# Side-chain replacements in a minibinder against a bacterial redox protein

The target is a redox protein from Lactobacillaceae, a regulator of disulfide bond formation.

Target sequence: MDEPKSGGGTNTGMNPVEMELCSLGTSLQETAARLAADQTFSYQKMTVNLEGDLDPAGFTGKDPNVRNGFQEIRLALDFETQATQAECEAFADRVEAACPMAQMLRHGVKVSVDKVEVV

Starting binder: EPGNFPPLPFKPEHGEIIRVLVWLVLEGDTLTIYVETIRLTVEVDEDGKKTIRTTTTRTSIRLN

Backbone model:
Amino acid sequence: MDEPKSGGGTNTGMNPVEMELCSLGTSLQETAARLAADQTFSYQKMTVNLEGDLDPAGFTGKDPNVRNGFQEIRLALDFETQATQAECEAFADRVEAACPMAQMLRHGVKVSVDKVEVV
Amino acid sequence: EPGNFPPLPFKPEHGEIIRVLVWLVLEGDTLTIYVETIRLTVEVDEDGKKTIRTTTTRTSIRLN
């Protein structure tokens, strides 16, 4: 069925900020699965929902007072589970705390240019 | 699910904001990722009247 291509399938490449949120969400899914392996919390399905806002004035350089990159990232987790709301909230806190990517974004990490060469 | 966008605190100096929404569902060892990118632009017509334009791009990816 070539109809999938007519809807813009040829433009399925993601830009870097979309890839950043996809990477964060994938890391959250993996972290949750790892924490759930001890079976102290159980779920049939978890959906990770991420929202991020960008102001083009920041990343185009038009306004140095506007932060380049996401202004904010918002996370919601939806569980299909027999657990209670309170149990899901506690588990969600554990997942965020154990997720390296979430912690990097929350606290920041130094990025340095240590070497530039012309080859 | 992502909720409805709250009314944005629309703060871009140039009347634009880009919102990226990503949903990720893991079922078994299959990861499905949905991406929606919305550009909101404040446009000013020749009479100085402001309007809001939206452009939405959607894609999805399935990984095993």

None of these binders has been made or assayed; all structures and effects on binding are computed predictions.

The first mutant is L8F+L24G. Binder Leu8 lies in a loop with no lasting target contact, while Leu24, on the first strand, rests against target Gly25 and Val48 and hydrogen-bonds through its backbone to Val48 and Gln29. With this pair, the predicted association seems to deteriorate. The binder shifts, laying Phe8 on the target's sheet and pairing Gly24 with target Met46. Either replacement could drive the shift, and the starting binder remains the best design so far.

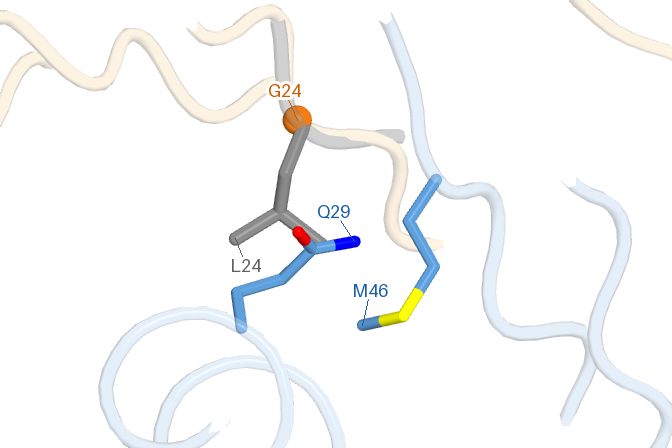
L24G near target Gln29 and Met46, with the old binder laid onto the new pose; the old side chain is gray, the new residue orange and the target's residues blue. Only one of the repeated predictions is pictured each time, with dashes for its possible hydrogen bonds; the text counts only contacts that most of the models share.

In R19K+V20A, the binder's first strand gives up Arg19, salt-bridged to target Asp53, and Val20, which sits against target Glu18, Leu21 and Phe70. Predicted binding weakens greatly, and no reliable complex emerges. Since lysine keeps the charge, lost nonpolar bulk at position 20 is the likelier cause, though it is not tested alone.

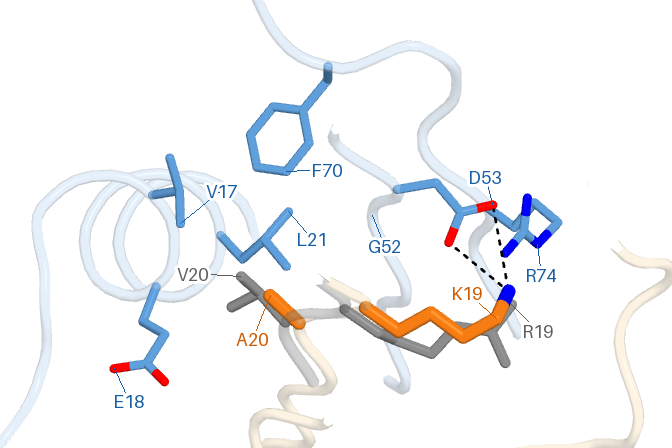
V20A and R19K with target Glu18, Leu21, Asp53 and Phe70.

L21A+I61R replaces binder Leu21, which lies against target Glu51, and third-strand Ile61, which touches target Met14. Adding the pair should make binding weaker. Ala21 only grazes Glu51, Arg61 leaves Met14, and binder Trp23 loses its hydrogen bond to target Asn49. Reduced packing at either site could account for the decline.

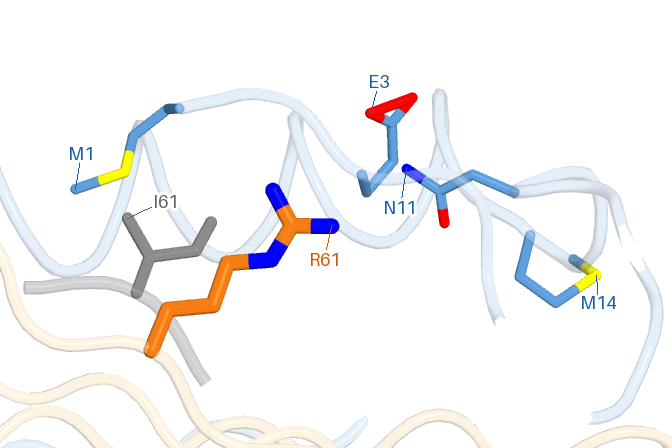
I61R with target Glu3, Asn11 and Met14.

V35I+T41I alters the binder's second strand, where Val35 meets target Glu18 and Thr41 has no regular partner. The modelled association seems to hold. Ile35 additionally reaches target Met14 and Cys22, while Ile41 stays out of contact. The wider packing brings no evident gain, and the pair is not kept.

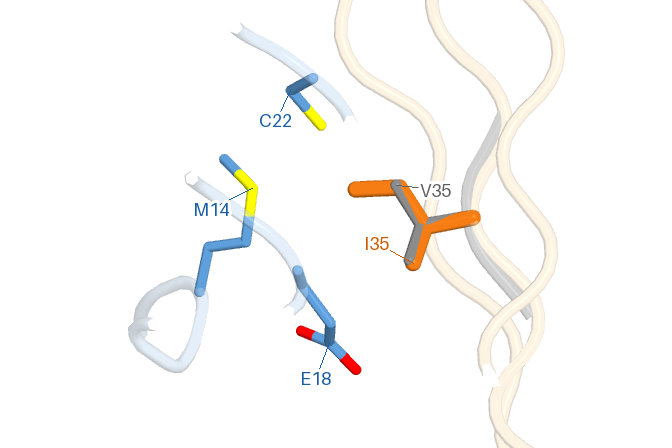
V35I with target Met14, Glu18 and Cys22.

V20M+V22L enlarges two binder valines facing a target helix, Val20 at Glu18 and Leu21, and Val22 at Leu21 and Cys22. With these replacements, computed binding weakens. The binder can no longer be placed with confidence. Valine favors a strand conformation, and longer side chains may also fit poorly against the helix.

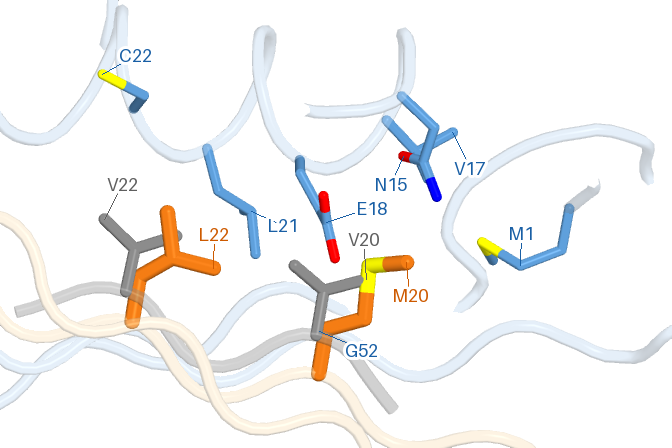
V20M and V22L with target Glu18, Leu21 and Cys22.

H14N+I18V changes binder His14, a loop residue without a steady partner here, and Ile18, which touches target Leu54, Pro56 and Phe59. The pair should leave binding about the same, by prediction. Val18 loses Phe59 but retains the other contacts and the backbone hydrogen bond to Leu54, which apparently suffices. Neither replacement is carried forward.

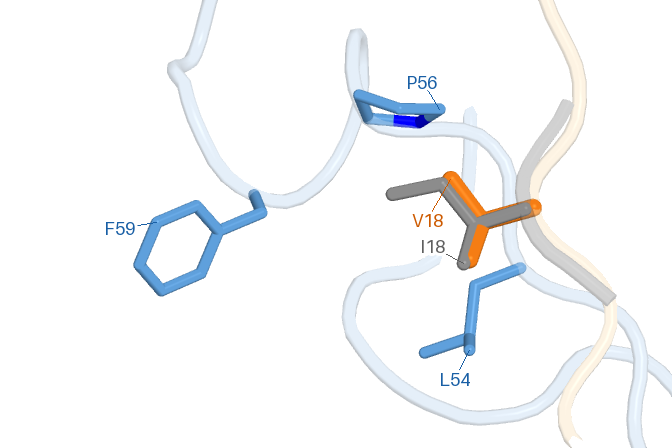
I18V with target Leu54, Pro56 and Phe59.

R19H+V22W replaces binder Arg19, the partner of target Asp53, and Val22, which lies on target Leu21 and Cys22. The predicted association seems to deteriorate sharply. No dependable arrangement is found. Tryptophan plausibly crowds the helix, and a mostly neutral histidine would be a poor salt-bridge partner.

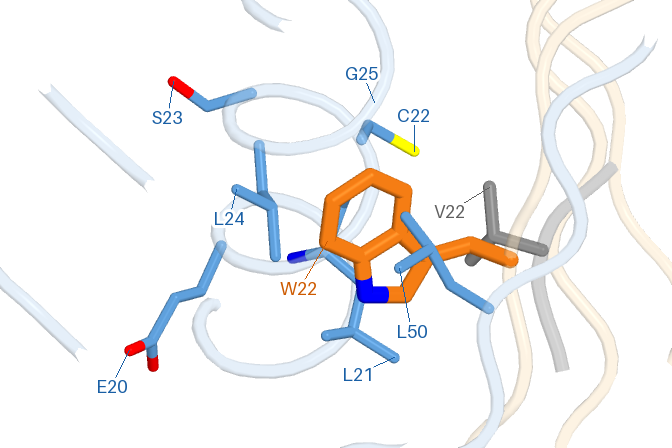
V22W, laid onto the earlier design's pose, with target Leu21, Cys22, Gly25 and Leu50.

L24K+E27R puts positive charges in place of binder Leu24, beside target Gly25 and Val48, and Glu27, salt-bridged to target Lys45. Modelled binding weakens severely, leaving the geometry uncertain. Lys24 would probably bury a charge, while Arg27 would turn an attraction to Lys45 into repulsion.

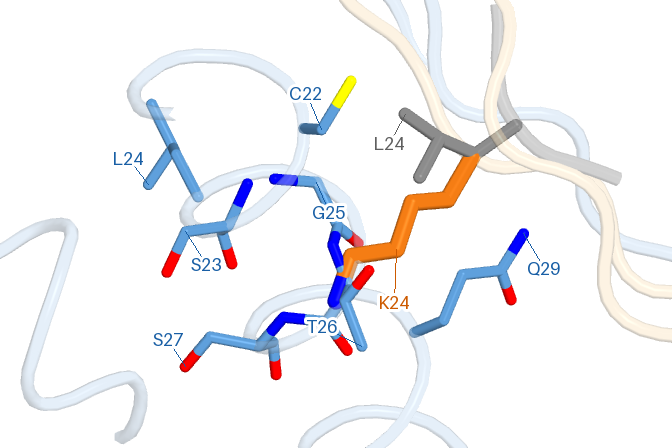
L24K, laid onto the earlier design's pose, with target Gly25, Thr26 and Gln29.

L24N+L26V changes the same binder Leu24 along with Leu26, which leans on target Gln29. Adding these is expected to make little difference to binding. Asn24 keeps the backbone pairing with target Val48 and hydrogen-bonds to Gln29 and the Gly25 backbone, while Val26 still reaches Gln29. A neutral polar group seems tolerable here when it finds partners. The starting binder is retained.

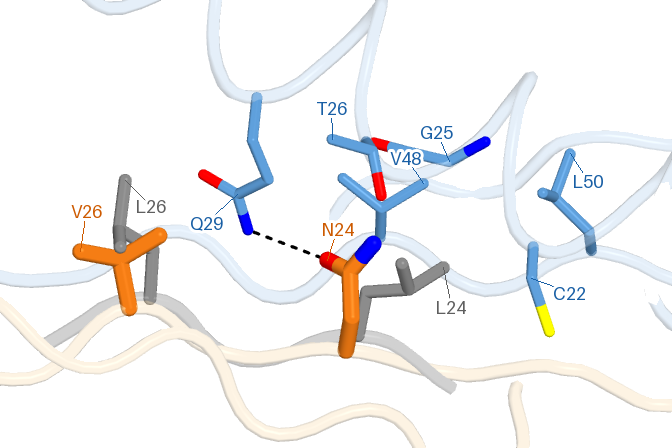
L24N and L26V with target Gly25, Gln29 and Val48.

L26N+I61Y replaces binder Leu26 and Ile61, which cover target Gln29 and Met14 respectively. The computed association seems to deteriorate. Tyr61 still meets Met14, but Asn26 scarcely reaches Gln29, and binder Leu31 comes away from target Thr26. Looser packing along this part of the helix may be responsible.

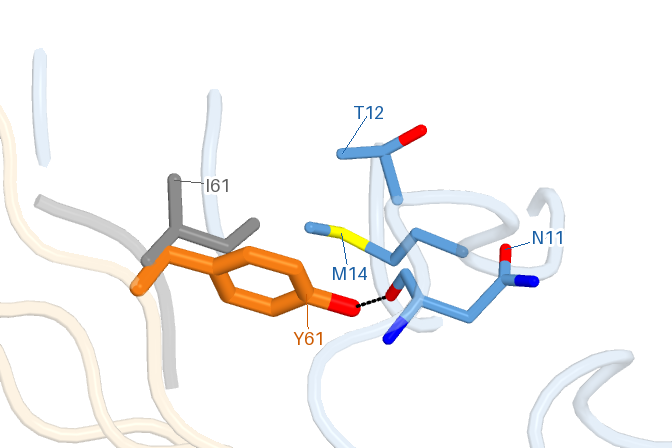
I61Y with target Asn11, Thr12 and Met14.

P2T+G3N lies near the binder's amino terminus, where Pro2 brushes target Glu51 and Gly3 has no lasting contact. Predicted binding holds steady. Neither new residue engages the target, which suggests that these positions contribute little, and neither is kept.

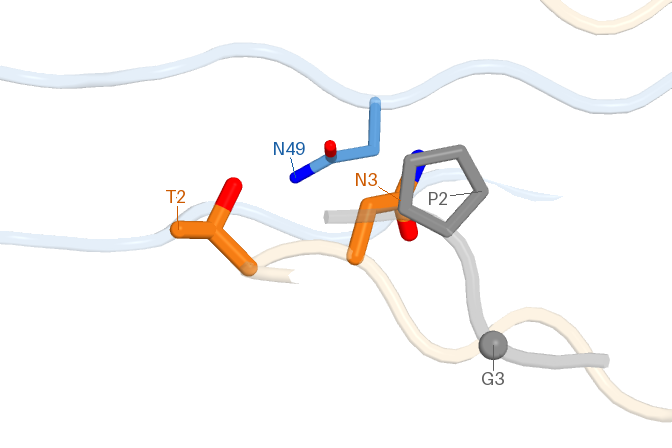
P2T and G3N with target Asn49, the old binder laid onto the new pose.

L21R+V35I changes binder Leu21, against target Glu51, and Val35, against target Glu18. The pair should make binding tighter, according to the prediction. Arg21 keeps the packing on Glu51 and adds a salt bridge. Ile35 again spans target Met14, Glu18 and Cys22, although binder Ile33 loses Cys22. Because V35I brings no gain alongside T41I, the new charge pair is the likelier explanation, but no mutant isolates it. This becomes the best design so far, and both replacements are carried forward.

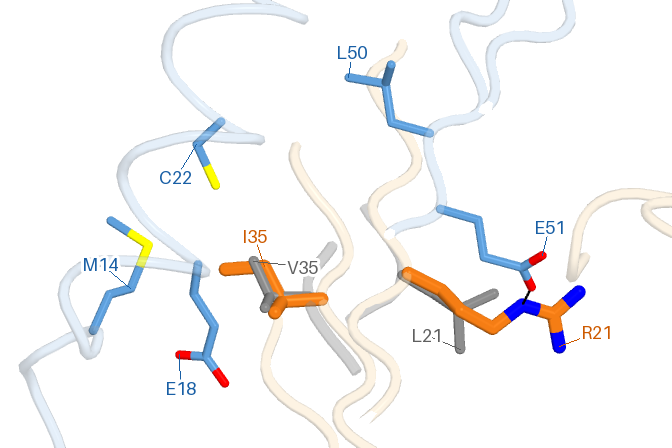
V35I and L21R with target Met14, Glu18, Cys22 and Glu51.

E16D+L24P replaces binder Glu16, which touches target Pro56, and Leu24, whose backbone pairs with target Val48. The modelled association seems to deteriorate drastically, with no trustworthy complex. Proline lacks an amide hydrogen and distorts strands, so it probably disrupts the pairing between the two proteins.

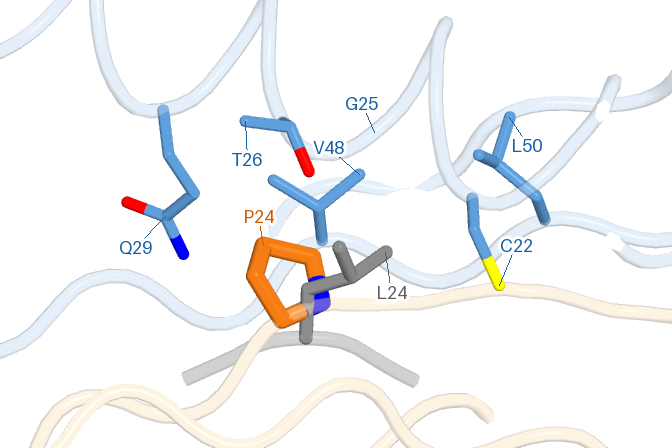
L24P, laid onto the earlier design's pose, with target Gly25, Gln29 and Val48.

L8R+E13K changes two binder loop residues, Leu8 and Glu13, neither in steady contact with the target. With this pair, predicted binding improves. Arg8 lies against target Arg74 despite their like charges, and Lys13 just reaches target Asp55. Binder Ile33 regains target Cys22, while binder Arg19 settles against target Asp53 and loses a salt bridge to Glu51. These contacts do not clearly explain the gain, though added positive charge may suit the acidic surface nearby. The mutant becomes the best design so far.

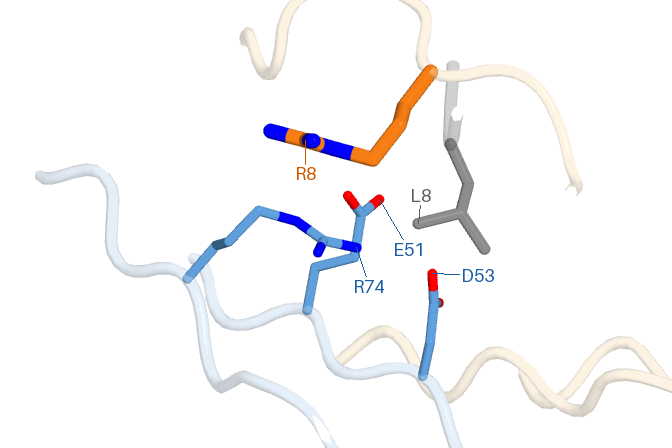
L8R with target Glu51, Asp53 and Arg74.

F5H+E27V replaces binder Phe5, which in the best design so far covers the target's sheet from Asn49 to Glu51 and Arg74 to Ala76, and Glu27, the partner of target Lys45. Adding the pair is expected to make binding weaker. His5 hydrogen-bonds to target Asp78 but covers less of the sheet, Val27 loses the salt bridge, and binder His14 loses contacts too. Any of these losses could contribute.

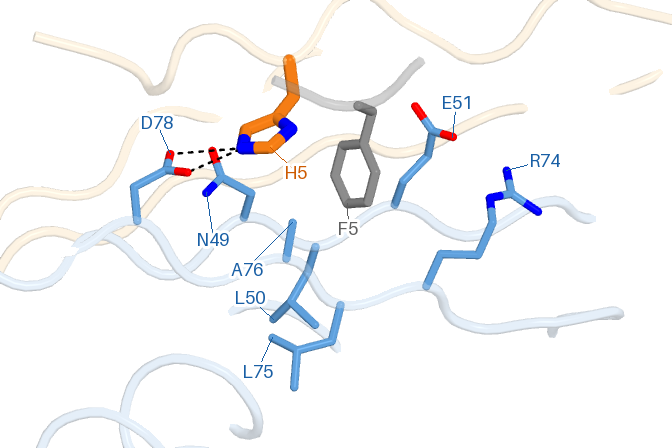
F5H with target Asn49, Glu51, Arg74, Ala76 and Asp78.

H14V+R21M removes binder His14, now hydrogen-bonded to target Asp55 and Asp63, and Arg21, salt-bridged to target Glu51. The predicted association seems to deteriorate. Val14 makes no lasting contact, and Met21 touches Glu51 without pairing with its charge. Nonpolar side chains appear to serve these acidic sites less well, although the two effects cannot be separated.

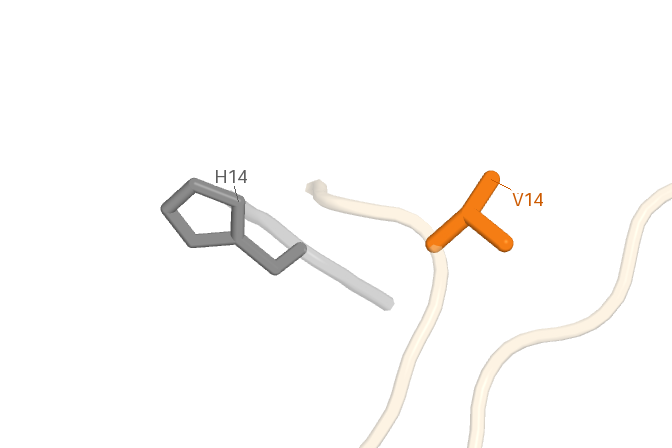
H14V, with the old binder laid onto the new pose and no target residue near enough to draw.

F5N+N64D changes binder Phe5, on the target's sheet, and the terminal Asn64, which skims target Ser6. Computed binding weakens. Asn5 makes only glancing contact with the sheet, Asp64 stays peripheral, and binder His14 loses its bond to target Asp55. As with histidine at position 5, the loss of a broad nonpolar face is a plausible cause.

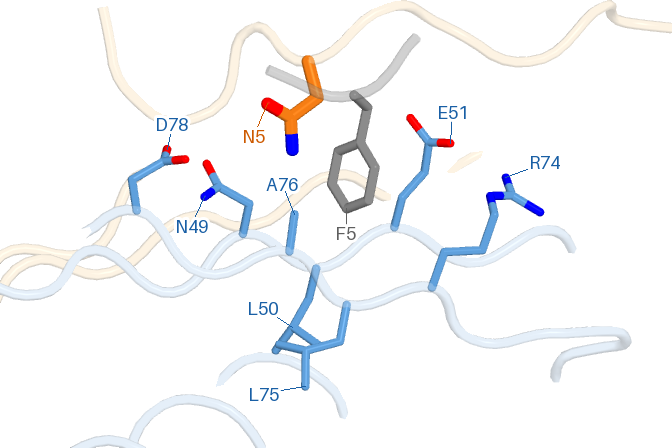
F5N with target Asn49, Arg74, Ala76 and Asp78.

I18T+V20I replaces binder Ile18, against target Leu54 and Pro56, and Val20, against target Glu18, Leu21 and Phe70. These replacements should make modelled binding weaker. Both backbone bonds survive and Ile20 also reaches target Val17, but Thr18 loses its packing, and binder Glu27 loses its salt bridge to target Lys45. Since the similarly sized valine is tolerated at position 18, threonine's polarity may be the problem, though crowding at position 20 is also possible.

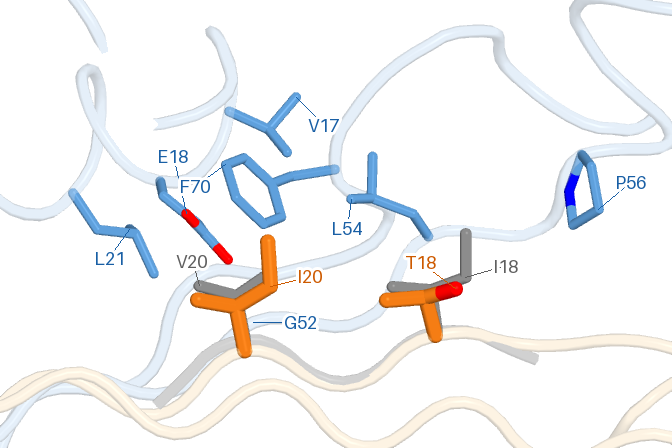
V20I and I18T with target Val17, Leu21, Leu54, Pro56 and Phe70.

The best design overall carries L8R+E13K+L21R+V35I and is predicted to bind far better than the starting binder.

Its sequence is: EPGNFPPRPFKPKHGEIIRVRVWLVLEGDTLTIYIETIRLTVEVDEDGKKTIRTTTTRTSIRLN

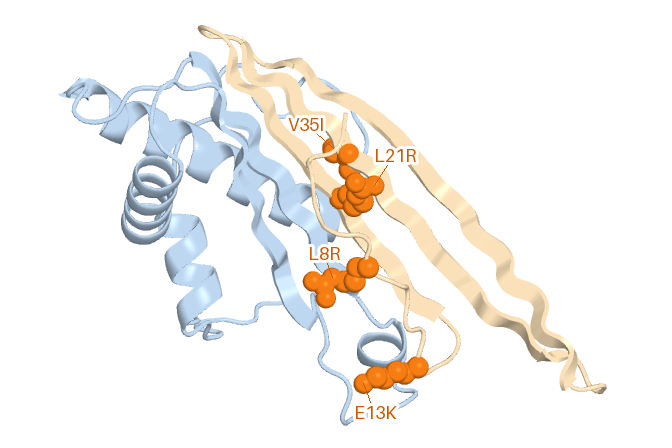
The final complex, with the target pale blue, the binder pale orange and the side chains that differ from the start as orange spheres.

The predictions favor a binder whose first strand extends the target's sheet, with the backbones of positions 18, 20, 22 and 24 paired to target Leu54, Gly52, Leu50 and Val48. The preferred side chains are isoleucine or valine at 18, valine at 20 and 22, and leucine or a hydrogen-bonded asparagine at 24. Aliphatic binder residues at 26, 31, 33, 35 and 61 cover the target's helix and nearby Met14, and phenylalanine at 5 covers its sheet.

Around this core, the favored designs match the target's charges, with binder Arg19 and Arg21 facing target Asp53 and Glu51, binder Glu27 facing target Lys45, and binder His14 reaching target Asp55 and Asp63. Basic residues at binder positions 8 and 13 are favored as a pair. Since every mutant carries two replacements, individual preferences remain inferences, but the predictions argue against glycine, proline or lysine at 24, resizing the valines at 20 and 22, polar residues at 5, 18 and 26, and removing the salt bridges along the first strand.